Scientist: The target is the hydrogenase expression/formation protein HypC from Alphaproteobacteria.

Target sequence: MCMGIPMKVREVGFGYAVCDDRGAERIIDTMLVGEVKQDDWLLVFIDAAREVIAEEDALKIRDALKAVQLAMIGDGNLDHLFADLTNVAPAQSDK

Starting minibinder sequence: SNYNFLIELFSAIEGDSKALQEFLLGIVDNSDLSVKQLEKLIKAIKFLVKMYIRRIKKSGDLEKYKDQKKEYKKFAKFADELLEKYKQ

In silico complex, binder last:
């Protein structure tokens, strides 16, 4: 596979990291990458980190993957979800 | 849980321009997209393909890099033409 899913590191252990995958915690094997720190971004293939990536790239990849996913789900699911999110203002991201 | 869409997407990105065209058409034909949603989808796919090509270049496979850049250009032209037809 050509890519992976970007995940933010919440916590570091010996040979693994606890990462955020779209709001859920996942345990990611970090044996193939160098030093990993809290708040790093990892490009994850299945359950293993392949690369430590820049936050800018991680956020863009995450947004692009979300856009594809939402397009495949269709309008009905999108409209329902956004109705719920509209009642909750974007957090600190709306400057 | 949603690994199936990732498998389809990543397989298309690793393929030729026809694989990407078929992936895009599959979504368009089976989803009721607005013009803005289609434009965003095309931008997202283009970005992901560029990231794949960047990784090929970094790996040092310059022949594959040249080949994949050529396939990207074919896909980008197809996608831009599809968007123009969709607006009409």
């Amino acid at each position: 596979m050509c890519m992976g899913i970007p995940m933010k590191v919440r916590e570091v252990g010996f040979g693994y990291a606890v990462c955020d995958d779209r709001g859920a915690e996942r345990i990611i094997d970090t044996m193939l990458v160098g030093e990993v720190k809290q708040d790093d971004w990892l490009l994850v293939f299945i359950d293993a980190a392949r690369e430590v990536i820049a936050e800018e790239d991680a956020l863009k990849i995450r947004d692009a993957l979300k856009a594809v996913q939402l397009a495949m789900i269709g309008d009905g699911n999108l409209d329902h979800l956004f109705a719920d999110l509209t009642n909750v203002a974007p957090a600190q991201s709306d400057k | 849980s949603n690994y199936n869409f990732l498998i389809e997407l990543f397989s298309a990105i690793e393929g030729d321009s026809k694989a990407l065209q078929e992936f895009l058409l599959g979504i368009v034909d089976n989803s009721d997209l607005s013009v803005k949603q289609l434009e965003k989808l095309i931008k997202a796919i283009k970005f992901l393909v560029k990231m794949y090509i960047r990784r090929i270049k970094k790996s040092g496979d310059l022949e594959k890099y040249k080949d994949q850049k050529k396939e990207y250009k074919k896909f980008a032209k197809f996608a831009d033409e599809l968007l123009e037809k969709y607006k009409q």

All structures and outcomes here are computed predictions, untested by experiment.

The first round changes the binder's L to M at position 6, S to P at position 31 and A to L at position 44. How does that affect the bound state?

Colleague: It is predicted to be destabilised. Proline removes the hydrogen bond from binder S31 to the backbone of target A71, and M6 trades target I5 for L65 and Q69. The larger L44 reaches beyond target A64 to A67, V68 and F82. The binder shifts, perhaps because that spot has little room, though the replacements cannot be judged separately.

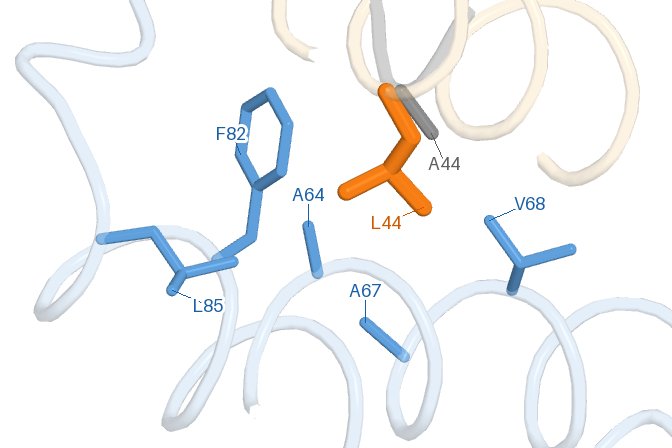
A to L at position 44 near target A64, A67, V68 and F82, with the old side chain gray, the new one orange and target residues blue. In every panel, a dashed line is a polar contact in that particular model; the text goes by what most predictions agree on, which may be fewer bonds.

Scientist: Compared with the starting design, do F to W at position 5 and L to I at position 41 improve binding?

Colleague: No, predicted binding is on a par, so neither is kept. W5 retains target V68, Q69 and M72 and adds L65, while I41 keeps target A71 but exchanges V68 for F82. This looks like an even trade of hydrophobic contacts.

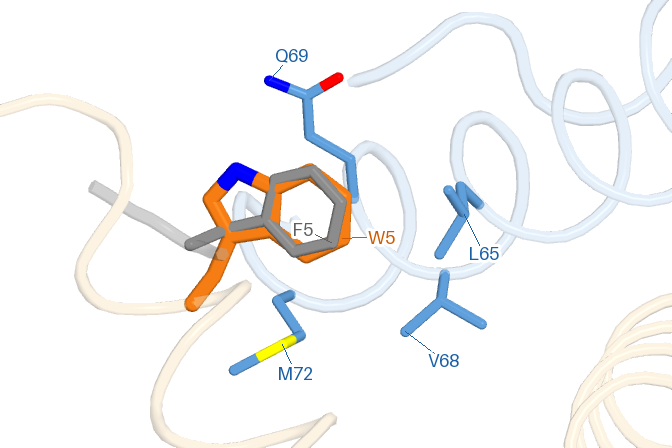
F to W at position 5, with target L65, V68, Q69 and M72.

Scientist: What is your verdict on L to F at position 9, E to Q at position 14 and L to M at position 48: help, hindrance or neither?

Colleague: Neither, as modelled, and the starting design stays. F9 adds target L65 to its V68 contact, and M48 adds target I61 to A64 and L65. Q14 loses the glutamate's faint contact with target M1 and C2. The extra nonpolar contact brings no net benefit.

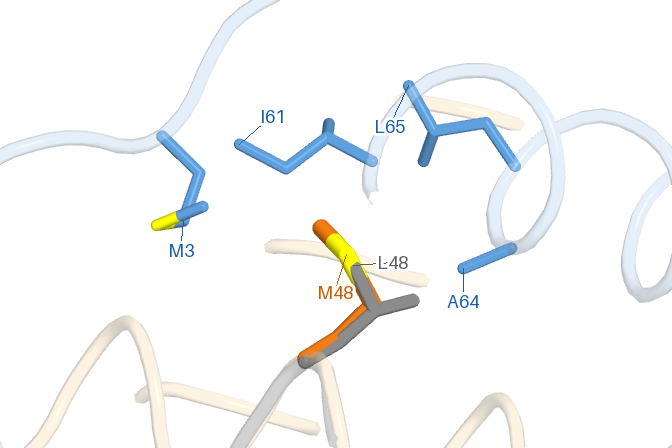
L to M at position 48, with target M3, I61, A64 and L65.

Scientist: Is a variant with N to Y at position 2, K to E at position 40 and F to N at position 47 the better binder?

Colleague: No, it is predicted to be worse. Y2 gains a hydrogen bond to the backbone of target L65, but E40 lets go of target A67, and the small, polar N47 no longer covers target K60 and I61. The binder also shifts, bringing its R54 near the similarly positive target K60. These costs may outweigh the new bond.

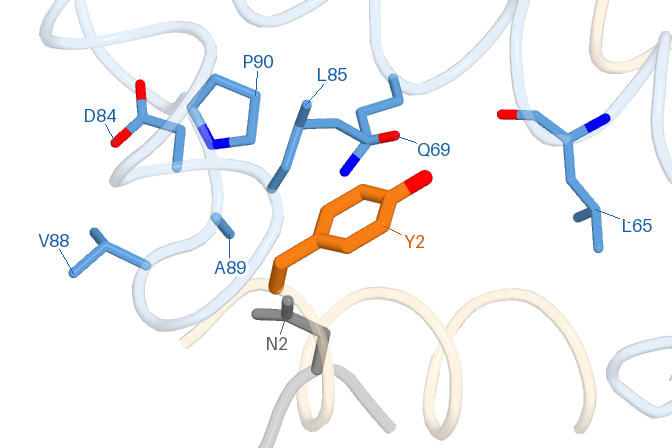
N to Y at position 2, with target residues including L65 and Q69.

Scientist: Explain what F to K at position 5 and D to N at position 32 do to binding.

Colleague: They enhance predicted binding, making this the best design so far. Binder D32 sits close to target D75, so neutral asparagine plausibly relieves repulsion. K5 gives up target V68 and Q69 but keeps M72, and the binder resettles with its F10 also reaching target I5 and F45. Either replacement could be responsible.

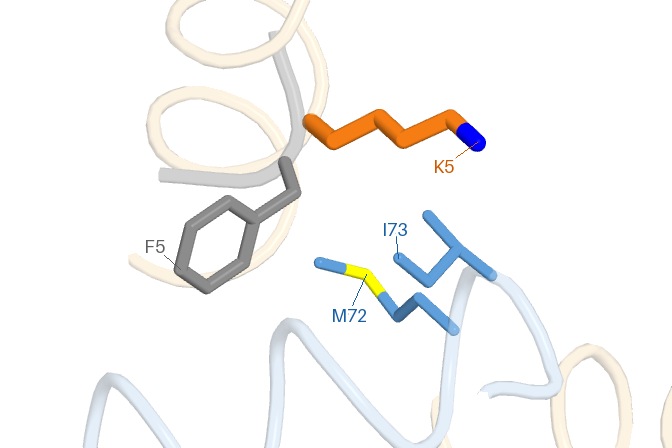
F to K at position 5, with target M72 and I73.

Scientist: Would that design bind better or worse after F to Q at position 10 and F to M at position 47?

Colleague: Worse, according to the prediction. In the binder's first helix, F10 nestles against target M3, G4, I5, F45 and L65. Glutamine retains only M3 and F45, and its polar amide seems a poor match for that greasy patch. M47 also trades target I61 for A64, which may contribute.

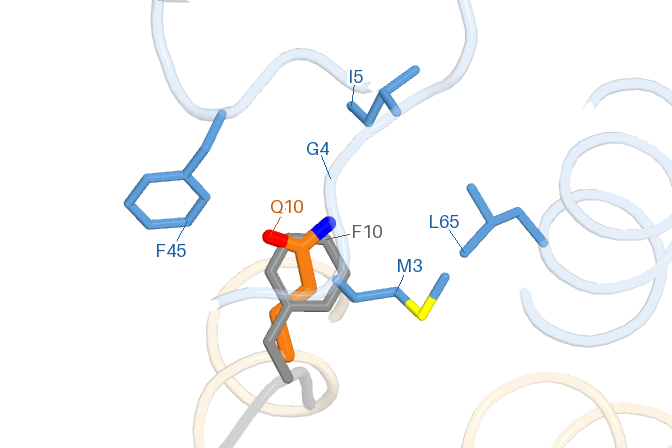
F to Q at position 10, with target M3, G4, I5, F45 and L65.

Scientist: How does the bound state respond to E to K at position 14 and Y to W at position 65?

Colleague: It is computed to be less stable. Binder E14 hydrogen-bonds to the backbone of target M3, whereas lysine, unable to accept such a bond, merely rests against M3. Binder position 65 has no lasting target contact either way, so the lost bond is the likelier cause.

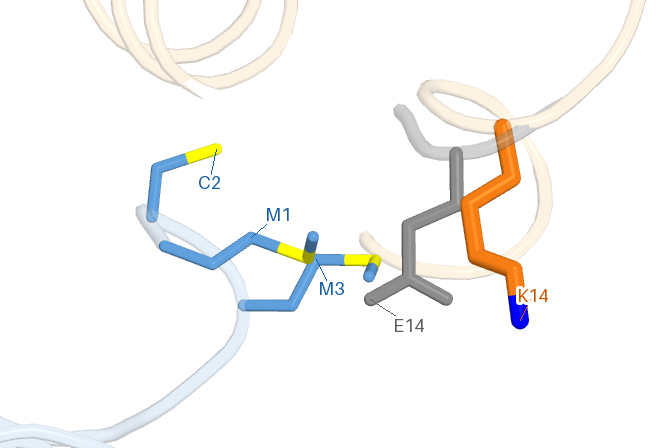
E to K at position 14, with target M1, C2 and M3.

Scientist: Does E to K at position 14 paired with S to D at position 31 improve on the best design so far?

Colleague: No, predicted binding declines sharply. Both positions lose hydrogen bonds to the target backbone, at M3 and A71 respectively. D31 only grazes target A71, M72 and G74, and it may be unwelcome because it returns negative charge to the loop near target D75.

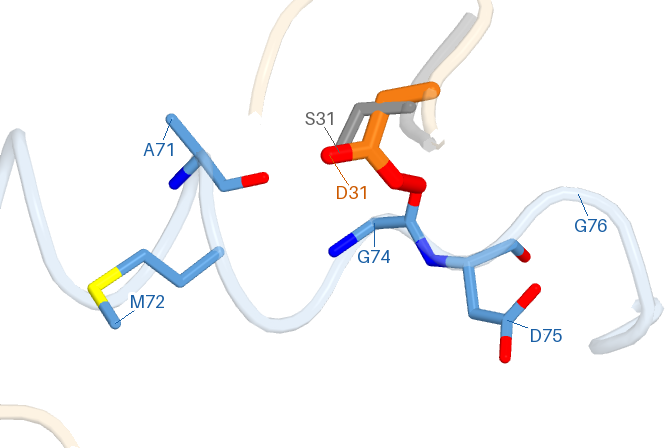
S to D at position 31, with target A71, M72, G74 and D75.

Scientist: Are L to M at position 41, A to N at position 44 and L to F at position 48 a help or a hindrance?

Colleague: A large predicted hindrance. The original residues line the binder's third helix and meet target M3, I61, A64, L65, V68 and A71. Added bulk and polarity could spoil that close nonpolar fit, but the variant cannot be placed reliably on the target, so its contacts are unknown.

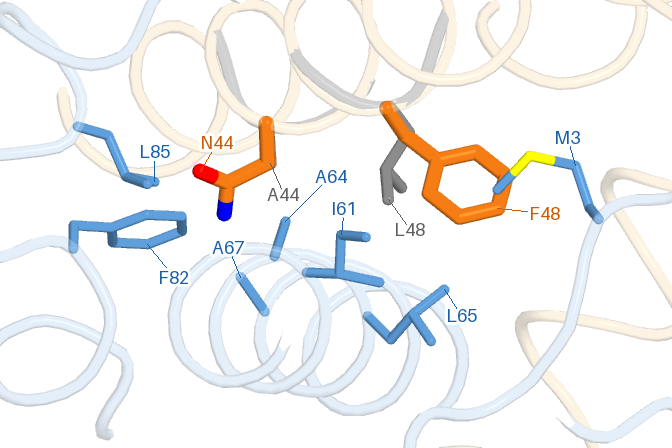
L to F at position 48 and A to N at position 44, overlaid on the earlier pose beside target I61, A64, L65 and A67.

Scientist: Do S to T at position 31 and F to I at position 47 make a better binder?

Colleague: Yes, it is predicted to be better and becomes the best design so far. T31 lies against target G74 instead of bonding to A71, and I47 meets target A64 instead of K60 and I61. Elsewhere, binder Q37 and Y52 gain hydrogen bonds to the target backbone at D75 and M1, and binder I56 reaches M1. The benefit may therefore be partly indirect.

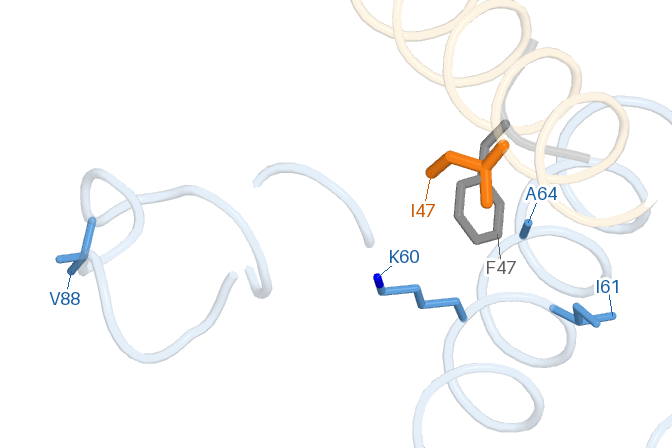
F to I at position 47, with target K60, I61 and A64.

Scientist: What happens to binding with I to F at position 27, T to F at position 31 and M to L at position 51?

Colleague: It is expected to be impaired. F27 meets the same target A71 and M72 as isoleucine, while F31 moves from target G74 to M72. L51 leaves target D57 and I61 for K60. Binder F23 and L41 lose contacts too, suggesting that the new rings disturb their neighbours.

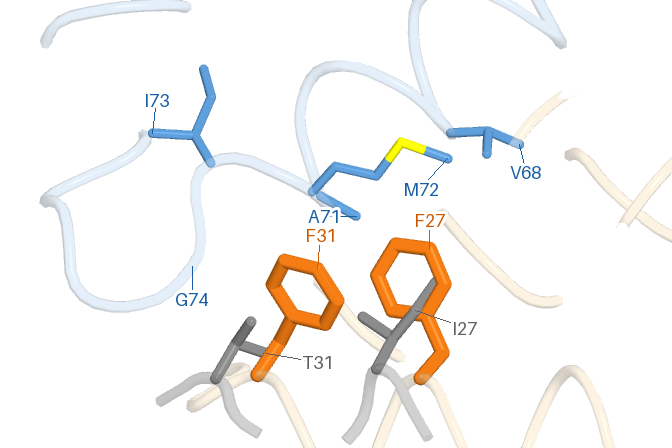
I to F at position 27 and T to F at position 31, with target V68, A71, M72 and G74.

Scientist: Would binding be better or worse after N to Q at position 4 and M to A at position 51?

Colleague: Worse, as modelled. Binder position 4 stays off the interface. M51 spans target D57 and I61, but alanine reaches only I61. Together with the leucine in the previous round, this hints that methionine's long, flexible side chain is useful here.

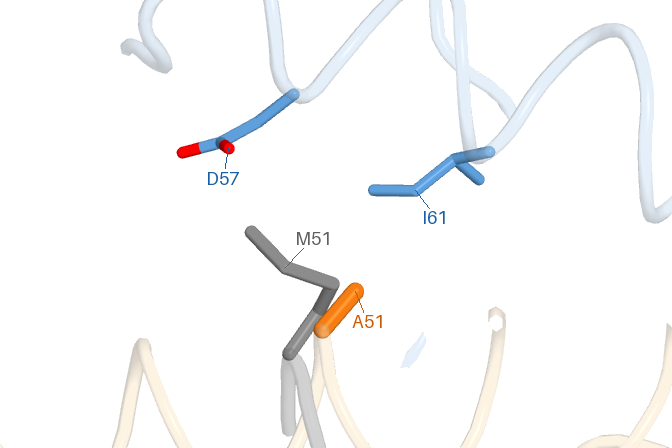
M to A at position 51, with target D57 and I61.

Scientist: How would you characterise the impact of F to Y at position 10 and K to R at position 36 on the bound state?

Colleague: It is predicted to be strongly destabilised. Y10 gains a hydrogen bond to the backbone of target G4 but loses I5 and F45, and binder E14 loses its bond to target M3. Binder position 36 makes no stable contact, so the likely problem is fitting a hydroxyl into a snug hydrophobic site.

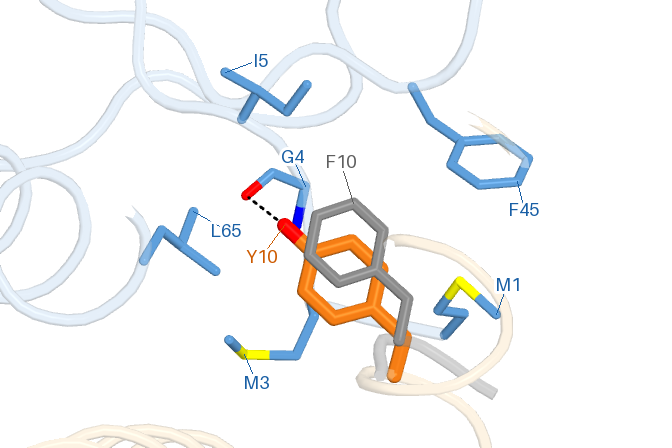
F to Y at position 10, with target M3, G4, I5, F45 and L65.

Scientist: Does binding improve with L to H at position 6, A to G at position 44 and K to F at position 64?

Colleague: No, it is computed to be on a par, and none is kept. H6 moves from target Q69 to L65, G44 only brushes target A64 and F82, and F64 loses the lysine's marginal contact with target M1. Shrinking binder position 44 appears tolerable in this combination.

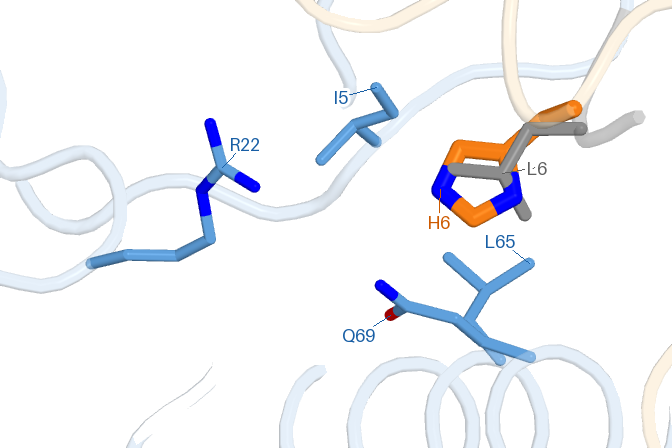
L to H at position 6, with target I5, R22, L65 and Q69.

Scientist: What is your verdict on N to M at position 2, R to K at position 54 and A to S at position 76?

Colleague: A predicted help, giving a new best design so far. Binder N2 hardly reaches target Q69, whereas methionine lies across Q69, M72 and I73. K54 preserves the salt bridge to target D57, and binder position 76 remains out of contact. Extended hydrophobic coverage is the likeliest explanation, although M2 is not tested alone.

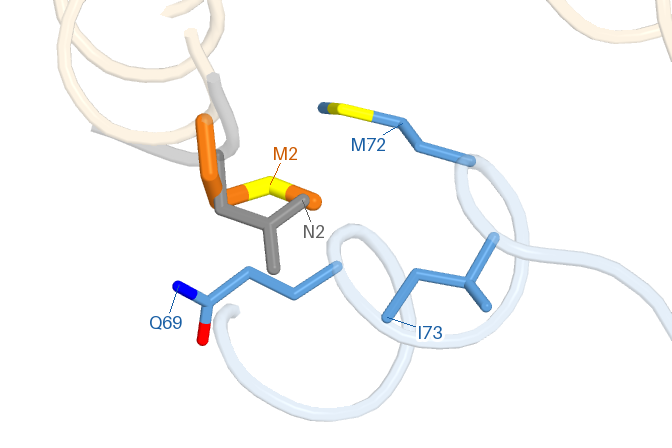
N to M at position 2, with target Q69, M72 and I73.

Scientist: Is the variant with K to W at position 5 and I to V at position 56 the better binder?

Colleague: No, it is predicted to be comparable and is set aside. W5 adds target V68 and Q69 to M72, and V56 sits more firmly against target M1. However, binder M2 loses target Q69 and M72, so the tryptophan and methionine may compete for one surface.

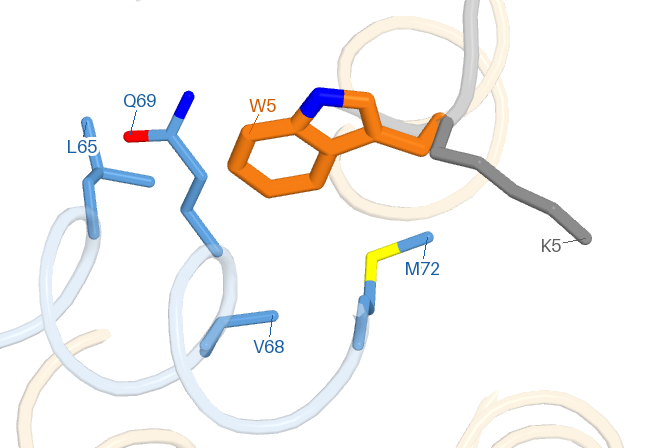
K to W at position 5, with target L65, V68, Q69 and M72.

Scientist: Explain what Y to L at position 3, F to V at position 10 and K to M at position 40 do.

Colleague: They greatly impair predicted binding. The shorter V10 loses target I5 and L65, again suggesting that this site needs phenylalanine's shape. M40 touches target F82 but forfeits the lysine's hydrogen bond to the backbone of target D79. Binder position 3 is peripheral before and after.

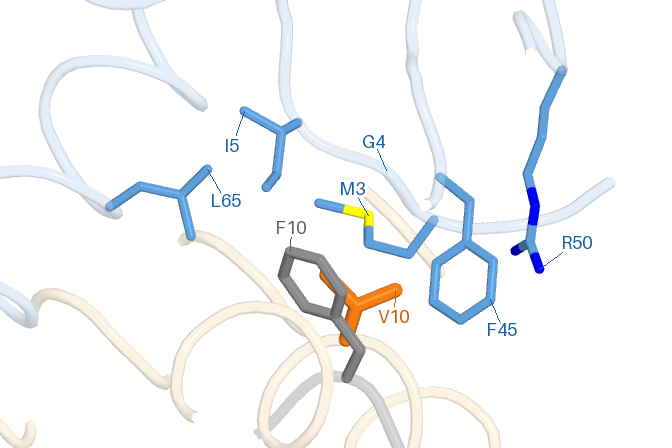
F to V at position 10, with target M3, G4, I5, F45 and L65.

Scientist: Which design is best overall?

Colleague: The one from round fifteen, which is predicted to bind far better than the start. It carries N to M at position 2, F to K at position 5, S to T at position 31, D to N at position 32, F to I at position 47, R to K at position 54 and A to S at position 76.

Final sequence: SMYNKLIELFSAIEGDSKALQEFLLGIVDNTNLSVKQLEKLIKAIKILVKMYIKRIKKSGDLEKYKDQKKEYKKFSKFADELLEKYKQ

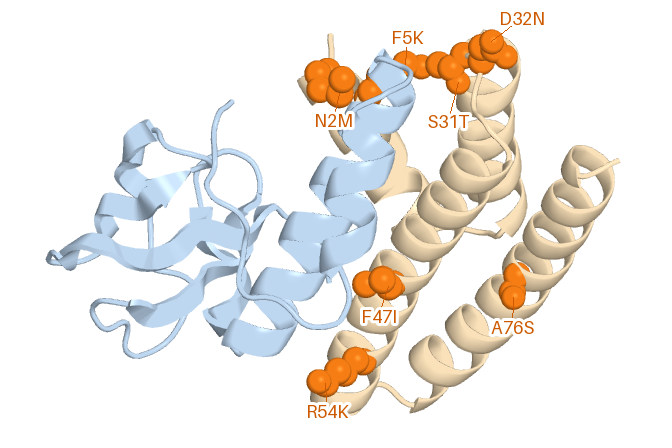
The final complex, with the target pale blue, the binder pale orange and side chains that differ from the start as orange spheres.

Scientist: What does this target want from a binder?

Colleague: The predictions favor phenylalanine at binder position 10, against target M3, G4, I5, F45 and L65. They also favor a nonpolar face along the target helix from I61 to I73, supplied by binder M2, L9, F23, I27, L41, I47, L48 and M51, with a small residue at position 44.

Around that core, the favored design uses binder E14, Y52 and R55 to hydrogen-bond to the target's N-terminal backbone, and K40 to reach the backbone of target D79. Binder K54 and R55 pair with target D57 and E51, while the binder loop near target D75 is uncharged at T31 and N32.

Because replacements come in groups, the cautions are inferences. The predictions argue against glutamine, tyrosine or valine at binder position 10, lysine at 14, acidic residues at 31 and 32, proline or phenylalanine at 31, larger residues at 44 and shorter ones at 51. They favor covering fresh hydrophobic surface while preserving the fit of the core.